# Nanobody mutations against an Ahtivirus methylamine utilization protein

The binder covers a surface of short strands and loops, where acidic side chains lie among hydrophobic ones. The target is the methylamine utilization protein of Ahtivirus sagseatwo, possibly just one domain of it, and the binder is a 119-residue nanobody. All structures and binding effects described here are predicted by computation, not measured.

Target sequence: MMQSWKNTPKLQRYIKMDNVKILLLKNGGLTDYLIGRVTELDEEPSVFVEKCYKIQSEDMEPYPCYAKQRDLFLTSDSIFTIVEPNKAVLEMYLDKEKSEPTTE

Starting nanobody: QVQLQESGGGLVQAGGSLRLSCAASGTDLSGNILGWYRQAPGKQREWVAGISSRGTTIYADFVKGRFTISRDNAKNTVFLQMNSLKPEDTAVYYCNRHKRRSDPEGLPWGKGTQVTVSS

Co-folded model of the target and the binder:
Amino acid sequence: MMQSWKNTPKLQRYIKMDNVKILLLKNGGLTDYLIGRVTELDEEPSVFVEKCYKIQSEDMEPYPCYAKQRDLFLTSDSIFTIVEPNKAVLEMYLDKEKSEPTTE
Amino acid sequence: QVQLQESGGGLVQAGGSLRLSCAASGTDLSGNILGWYRQAPGKQREWVAGISSRGTTIYADFVKGRFTISRDNAKNTVFLQMNSLKPEDTAVYYCNRHKRRSDPEGLPWGKGTQVTVSS
Repeated sequence: MMQSWKNTPKLQRYIKMDNVKILLLKNGGLTDYLIGRVTELDEEPSVFVEKCYKIQSEDMEPYPCYAKQRDLFLTSDSIFTIVEPNKAVLEMYLDKEKSEPTTE
Repeated sequence: QVQLQESGGGLVQAGGSLRLSCAASGTDLSGNILGWYRQAPGKQREWVAGISSRGTTIYADFVKGRFTISRDNAKNTVFLQMNSLKPEDTAVYYCNRHKRRSDPEGLPWGKGTQVTVSS
């Protein structure tokens, strides 16, 4: 019942999309736009991000680049704000995440 | 029933080293962000170090490169290597999973392991 409909790719994306956020970082030459699966923590470090990409123009690149591990912690003083992606950006993220090659 | 068991504490002179271990039973730690915490007498428990499920680490500022957190998921265990110990590090040390803002319920705390650093 509930588990069978969770196997549909589109429905799974809706269920698992509520943690995909855009993070605007301070500094780094203005504001860098990152997107990833965010877990807000109760204390410092305040944010954990998985499957992170840097948004550039009409595309997004893995962030950090060339890193073996693609997760990172961010402290509250490194973040300007966290916002929800619009539908178009969210769809792009999910497609990038799904097509990401296996890495070490 | 979930149980966390810390070990490896003891009495050590300033500048010395200790390796703490924390083993879990009744739960699988492998998917969690794990942390070490400490509590000195009369003070609130404070965060020391954290490690992601994939091994990415982060430390409180006071650690200043002296401690290293690690995990062995096959043994359901998290470790804290403590070097260059100072009397200020004297506390009972605990492990737990890192609390999330959306679900702040942590695992039951263990008894901790006492670390005492003499000057």

Numbering is sequential along each chain, with no antibody scheme applied. The nanobody's CDR3 runs along target residues T39 to E43, while its framework residue W47 rests on target E44 and P45. CDR2, with I33 from CDR1, covers target F48 and F73 and reaches Q69 and D71. Each step mutates the working design, meaning the best nanobody so far, and is compared with it.

## Step 1: T56I/K99R

Binder T56, in CDR2, hydrogen-bonds to target Q69 and D71 and lies against F73. In CDR3, K99 touches target D42, and their backbones share a hydrogen bond. The predicted effect is negative, so neither mutation is kept. No reliable bound arrangement emerges. Losing the threonine hydroxyl may matter, but the two changes cannot be separated.

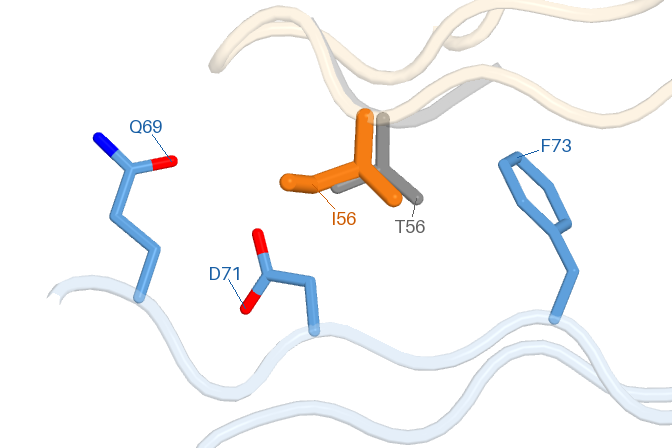
T56I near target Q69, D71 and F73, with the old side chain in gray, the new one in orange and target residues in blue. Only one of the repeated predictions is pictured each time, with dashes for its possible hydrogen bonds; the text follows the consensus of the predictions, so the two can differ.

## Step 2: H98L/R101K

In CDR3, H98 contacts target L41 and E43, while R101 rests on target E40 and pairs with its backbone. Predicted affinity increases, and both mutations enter the working design. L98 meets target P45. K101 keeps the backbone bond, reaches L41 and forms a salt bridge with E40. Either the nonpolar contact or the charge pair could account for the gain.

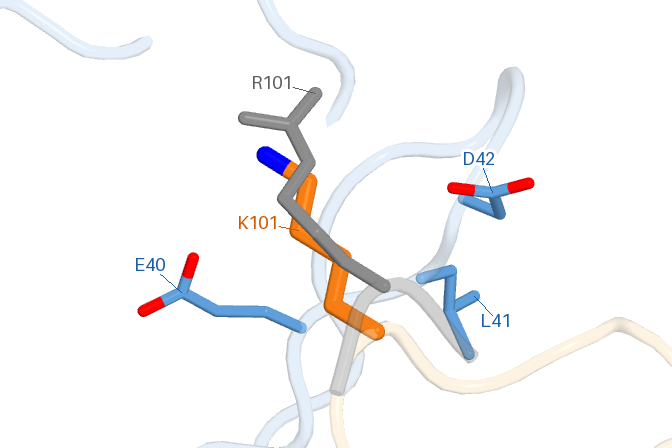
R101K alongside target E40, L41 and D42.

## Step 3: T56L/K99R

Binder T56 now bonds to target D71 and touches F73, and K99 holds its backbone bond to target D42. This variant is expected to be a weaker binder and is dropped. R99 gains a salt bridge to D42, and L56 contacts target D71, L72 and F73. However, D71 loses its hydrogen bonds from binder positions 52 and 56, along with its contact with R54, and the K101 salt bridge disappears. Those losses plausibly outweigh the additions.

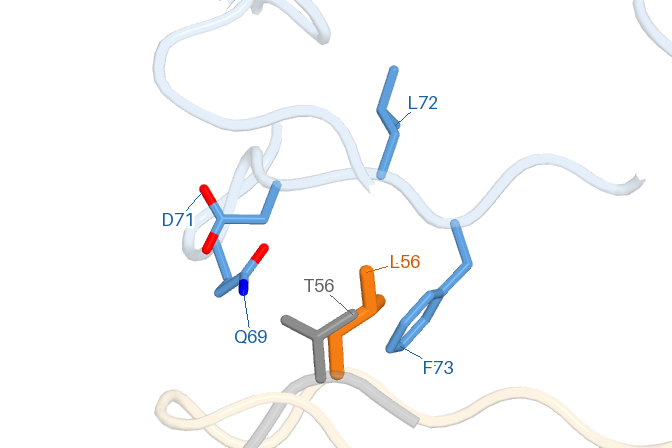
T56L with target Q69, D71, L72 and F73.

## Step 4: S52L

Binder S52, in CDR2, sits against target F48 and F73 and hydrogen-bonds to D71. Leucine is predicted to be strongly deleterious, so serine stays. The complex cannot be modelled with confidence. Although aromatic neighbours might suit leucine, it probably needs too much room, and it cannot bond to the aspartate.

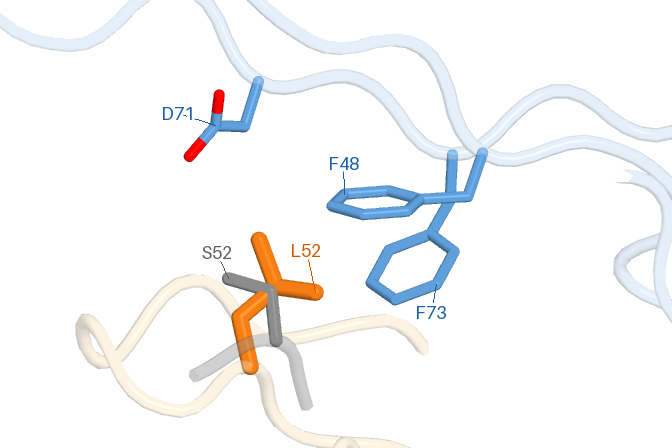
S52L among target F48, D71 and F73.

## Step 5: T56L/L98V

Binder T56 contacts target D71 and F73, and L98 lies on target P45. Predicted affinity decreases, and the pair is set aside. V98 touches target L41 instead, while L56 spreads across Q69, D71, L72 and F73. As in step 3, D71 loses both hydrogen bonds and the K101 salt bridge goes. The repetition points toward T56L without isolating it.

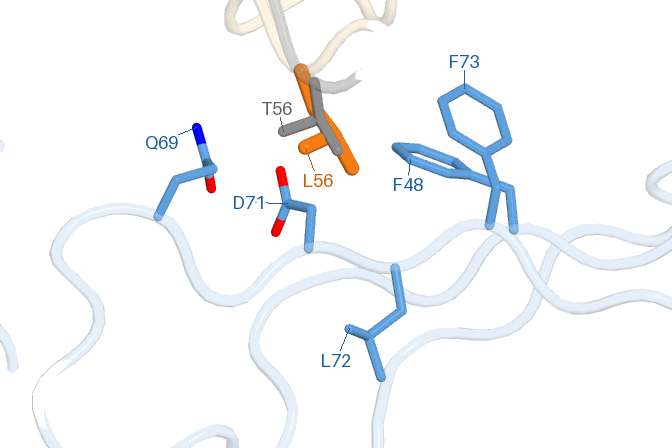
T56L beside target F48, Q69, D71, L72 and F73.

## Step 6: I58R

Binder I58, at the end of CDR2, spans target P45 and F73. The predicted effect is strongly negative, and isoleucine is retained. No dependable binding geometry is found. A long, charged side chain likely fits poorly between two nonpolar rings, however acidic the surrounding surface.

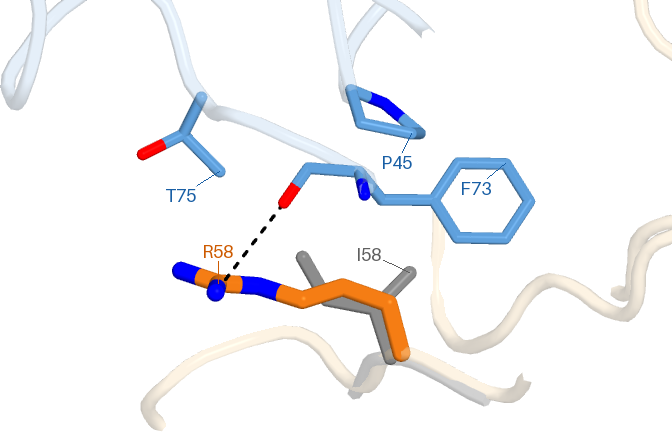
I58R near target P45, F73 and T75.

## Step 7: R100P

Binder R100 touches target T39, between the two CDR3 residues that pair with the target's backbone. Proline is predicted to be beneficial and joins the working design. It touches the same threonine, so contacts do not explain the gain. Its ring may hold the loop in a shape suited to the flanking backbone bonds.

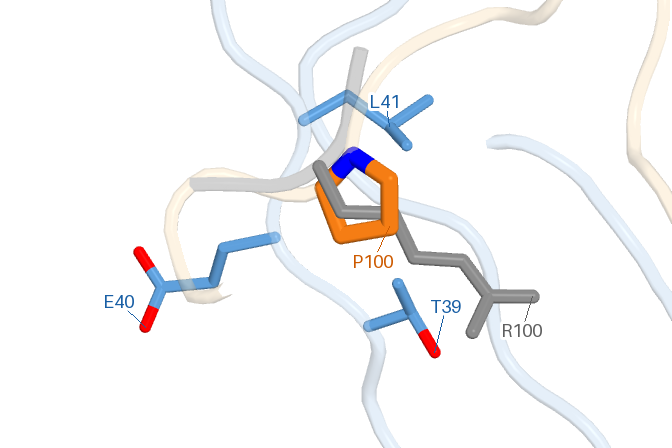
R100P next to target T39, E40 and L41.

## Step 8: S52M

Binder S52 still lies on target F48 and F73, bonded to D71. With methionine, predicted affinity falls sharply, and the mutation is discarded. The model gives no trustworthy placement. Flexibility apparently does not compensate for extra bulk and a missing hydroxyl.

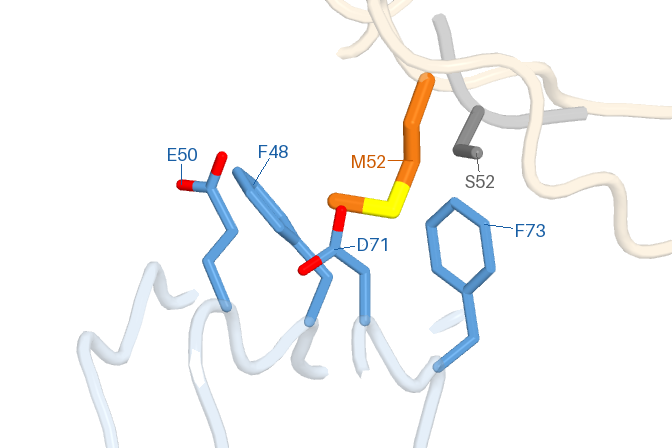
S52M with target F48, E50, D71 and F73.

## Step 9: N32Y/R54Y

Binder N32, in CDR1, has no consistent target contact, and R54, in CDR2, leans on target D71. The variant is expected to be a stronger binder and becomes the working design. Y54 contacts target F48, E50 and D71 and hydrogen-bonds to E50, while Y32 still finds no steady partner. Y54 is the likelier contributor, offering a ring to the phenylalanine and a hydroxyl to the glutamate, though an indirect effect of Y32 remains possible.

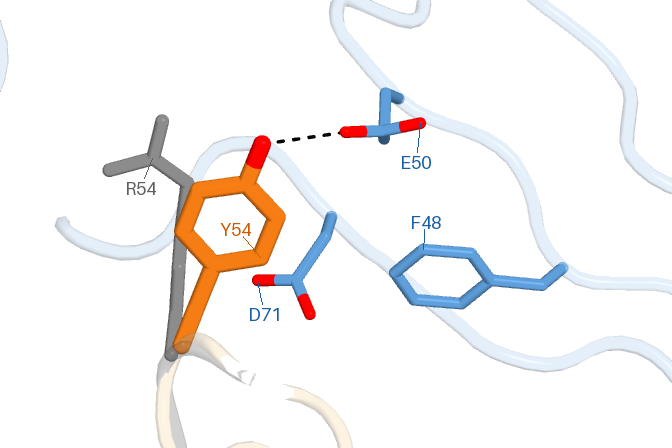
R54Y facing target F48, E50 and D71.

## Step 10: L98Y/P100I

In this working design, binder L98 touches target L41 and P45, and P100 touches target T39. The pair is predicted to be highly deleterious and is not adopted. I100 keeps the T39 contact, Y98 adds target E43, and binder Y37 bonds to E43 too. But binder W47 leaves target E44, and K99 loses the packing and salt bridge it had acquired with target D42. A bulkier residue and a freer backbone may together unsettle the fit along this loop.

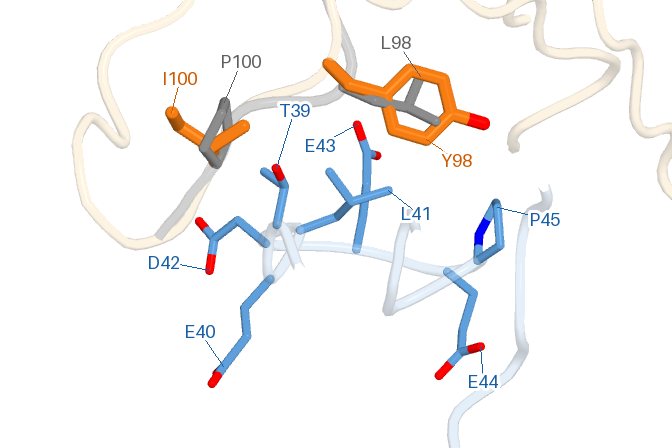
L98Y/P100I along target residues T39 to P45.

## Step 11: S52E/L98S

Binder S52 contacts target F48, F73 and D71, while L98 covers target L41 and P45. Predicted affinity drops steeply, leaving the working design unchanged. No credible complex is obtained. Glutamate would bring bulk and negative charge next to D71, a plausible cause, although this step alone cannot clear L98S.

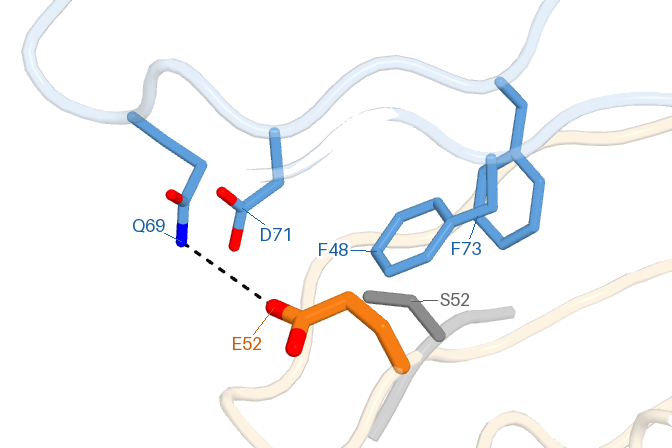
S52E near target F48, Q69, D71 and F73.

## Step 12: P100R/K101L

Binder P100 meets target T39. K101 lies along target E40, L41 and D42, with a backbone bond to E40. The predicted effect is negative, and both mutations are rejected. The contacts persist, so they offer no explanation. Removing proline reverses step 7, and losing a positive charge beside acidic residues may add to the cost.

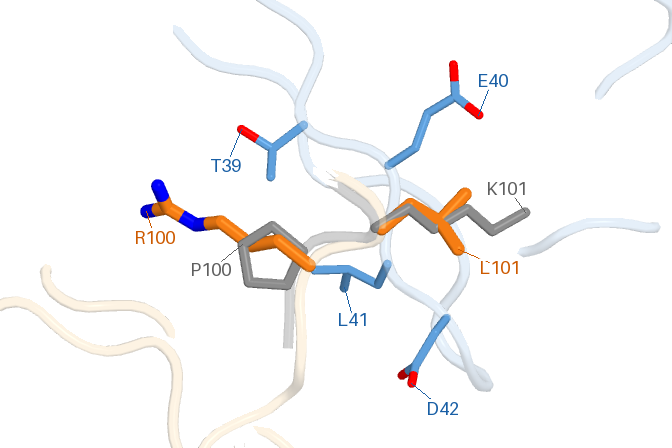
P100R/K101L against target T39, E40, L41 and D42.

## Step 13: P100L

Binder P100, resting on target T39, is mutated alone. A weaker binder is expected, so proline remains. Leucine also touches T39, but binder K99 and K101 both stop packing against target D42, and the K99 salt bridge breaks. This supports the idea that proline positions its neighbours in a way that a hydrophobic side chain alone does not.

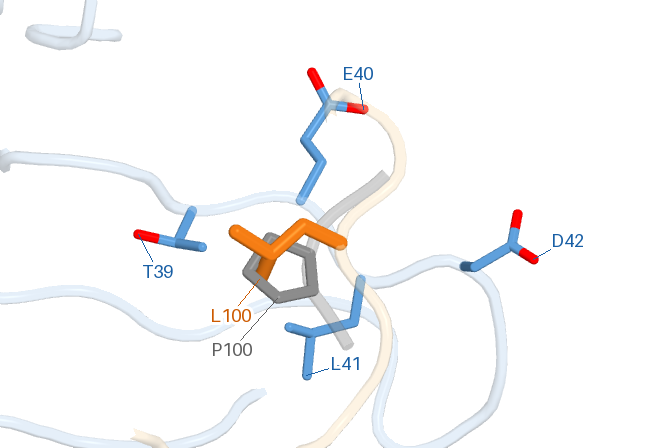
P100L beside target T39, E40, L41 and D42.

## Step 14: Y54R/P100E

Binder Y54 contacts target F48, E50 and D71, and P100 contacts target T39. The combination is predicted to be deleterious and goes no further. R54 touches D71 and makes a backbone hydrogen bond with target Q69, but gives up F48 and E50. E100 touches T39 and L41, placing negative charge near an acidic stretch of the target. Either mutation could be responsible.

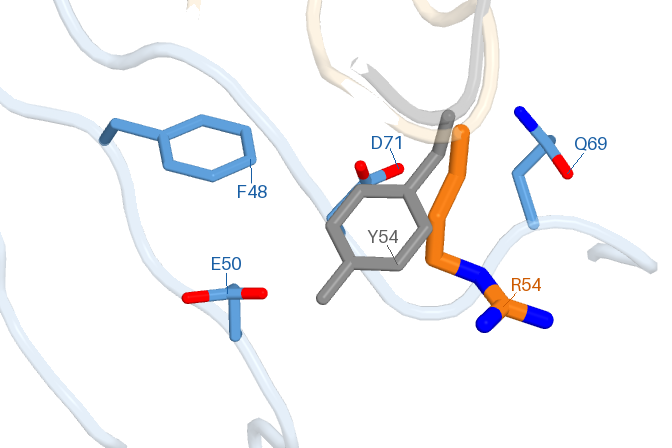
Y54R with target F48, E50, Q69 and D71.

## Step 15: T56V/L98K

Binder T56 bonds to target D71 and touches F73, while L98 sits on target L41 and P45. Predicted affinity decreases greatly, and neither is carried forward. K98 keeps P45, forms a salt bridge with target E43 and bonds to the E43 and E44 backbone. Binder I33 and Y37 gain contacts too, though W47 loses E44. V56 touches target Q69, D71 and F73 without a hydrogen bond. The missing hydroxyl, or the cost of partly burying lysine, may outweigh the new interactions.

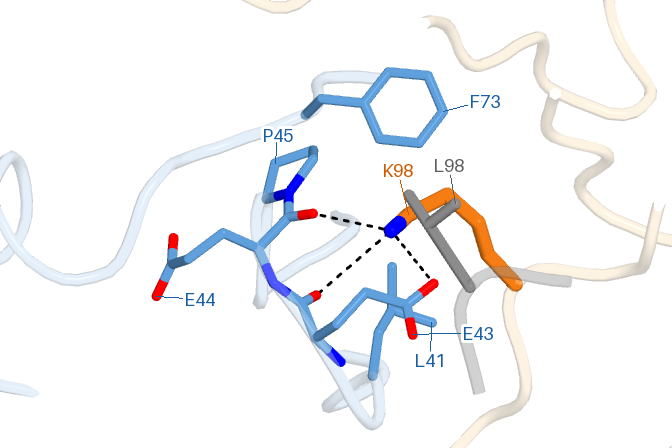
L98K amid target L41, E43, E44, P45 and F73.

## Step 16: I51T/S52Y

In CDR2, I51 only grazes target F73, whereas S52 contacts target F48 and F73 and bonds to D71. The predicted effect is severely negative, so both original residues stay. T51 remains marginal. Y52 touches F48 and D71 but loses F73 and the hydrogen bond, and binder Y54 is parted from target F48 and E50. Crowding at position 52 would fit the earlier substitutions there.

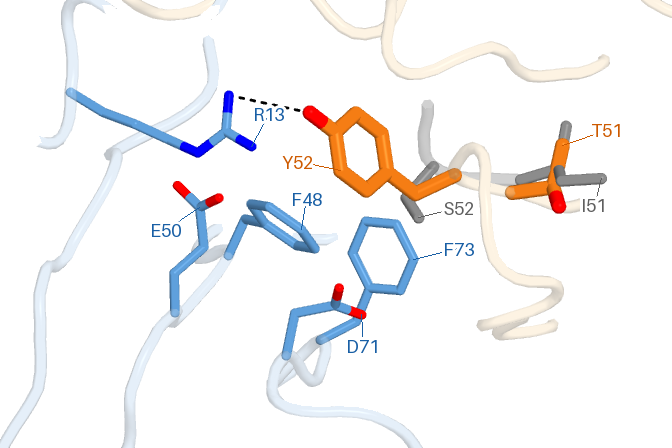
I51T/S52Y near target R13, F48, E50, D71 and F73.

## Step 17: L98S

Binder L98 lies against target L41 and P45. Serine is predicted to be roughly neutral, and the working design keeps leucine. S98 only brushes L41, while binder P100 picks up contact with it, perhaps compensating. Leucine therefore seems dispensable, which points to S52E as the main problem in step 11.

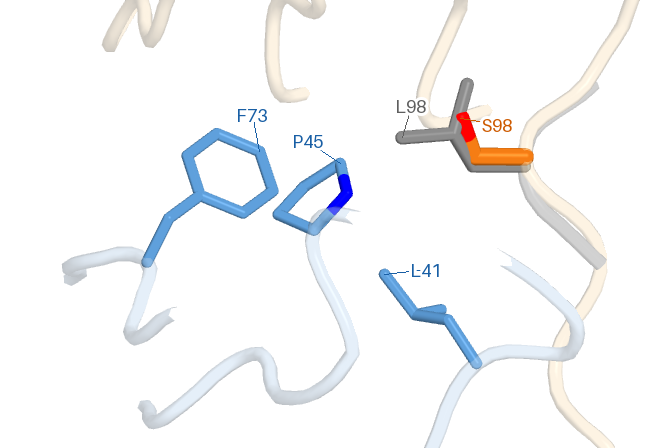
L98S with target L41, P45 and F73.

## Step 18: T57A/P100I

Binder T57, in CDR2, scarcely reaches target F73, and P100 rests on target T39. Predicted affinity declines, and the pair is left out. A57 has no regular contact, and I100 keeps T39. Binder Y37 gains a bond to target E43, but L98 loses target L41 and K99 loses its salt bridge to D42. Proline's removal is the likelier cause, given step 13.

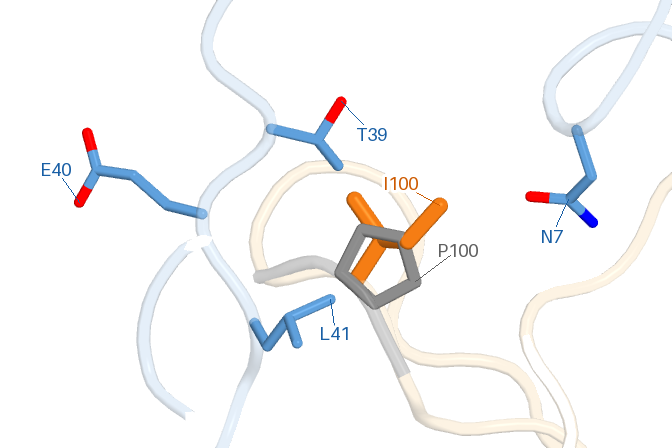
P100I near target N7, T39, E40 and L41.

## The resulting design

The best design overall comes from step 9 and carries N32Y/R54Y/H98L/R100P/R101K. It is expected to be a much stronger binder than the starting nanobody, although its modelled interface is only moderately confident.

Final nanobody: QVQLQESGGGLVQAGGSLRLSCAASGTDLSGYILGWYRQAPGKQREWVAGISSYGTTIYADFVKGRFTISRDNAKNTVFLQMNSLKPEDTAVYYCNRLKPKSDPEGLPWGKGTQVTVSS

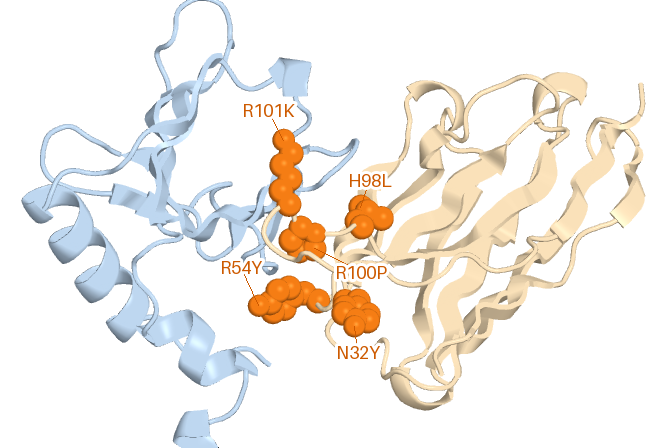
The final complex, with the target in pale blue, the binder in pale orange and the side chains that differ from the start as orange spheres.

## What the predictions favor on this target

Around target F48, F73 and D71, the predictions favor small hydroxyl-bearing residues. Serine at binder position 52 has the clearest support, since every larger replacement carries a heavy predicted penalty. Threonine at 56 also appears preferable to purely nonpolar residues, though it is never mutated alone. Tyrosine at 54, introduced together with Y32, suits the edge formed by target F48 and E50.

Over target P45 and F73, binder position 58 favors nonpolar isoleucine over arginine. Binder I33 and W47 supply further packing, but their alternatives are untested.

Along target T39 to D42, the favored arrangement is proline at binder position 100 between lysines at 99 and 101, whose backbones pair with target D42 and E40. Position 98 accepts leucine or serine, while variants with valine, tyrosine or lysine there fare worse, each alongside another mutation.

The predictions argue against enlarging position 52, putting arginine at 58 or giving up the proline. They also caution against trading the hydrogen bonds to target D71 for extra packing or a salt bridge elsewhere.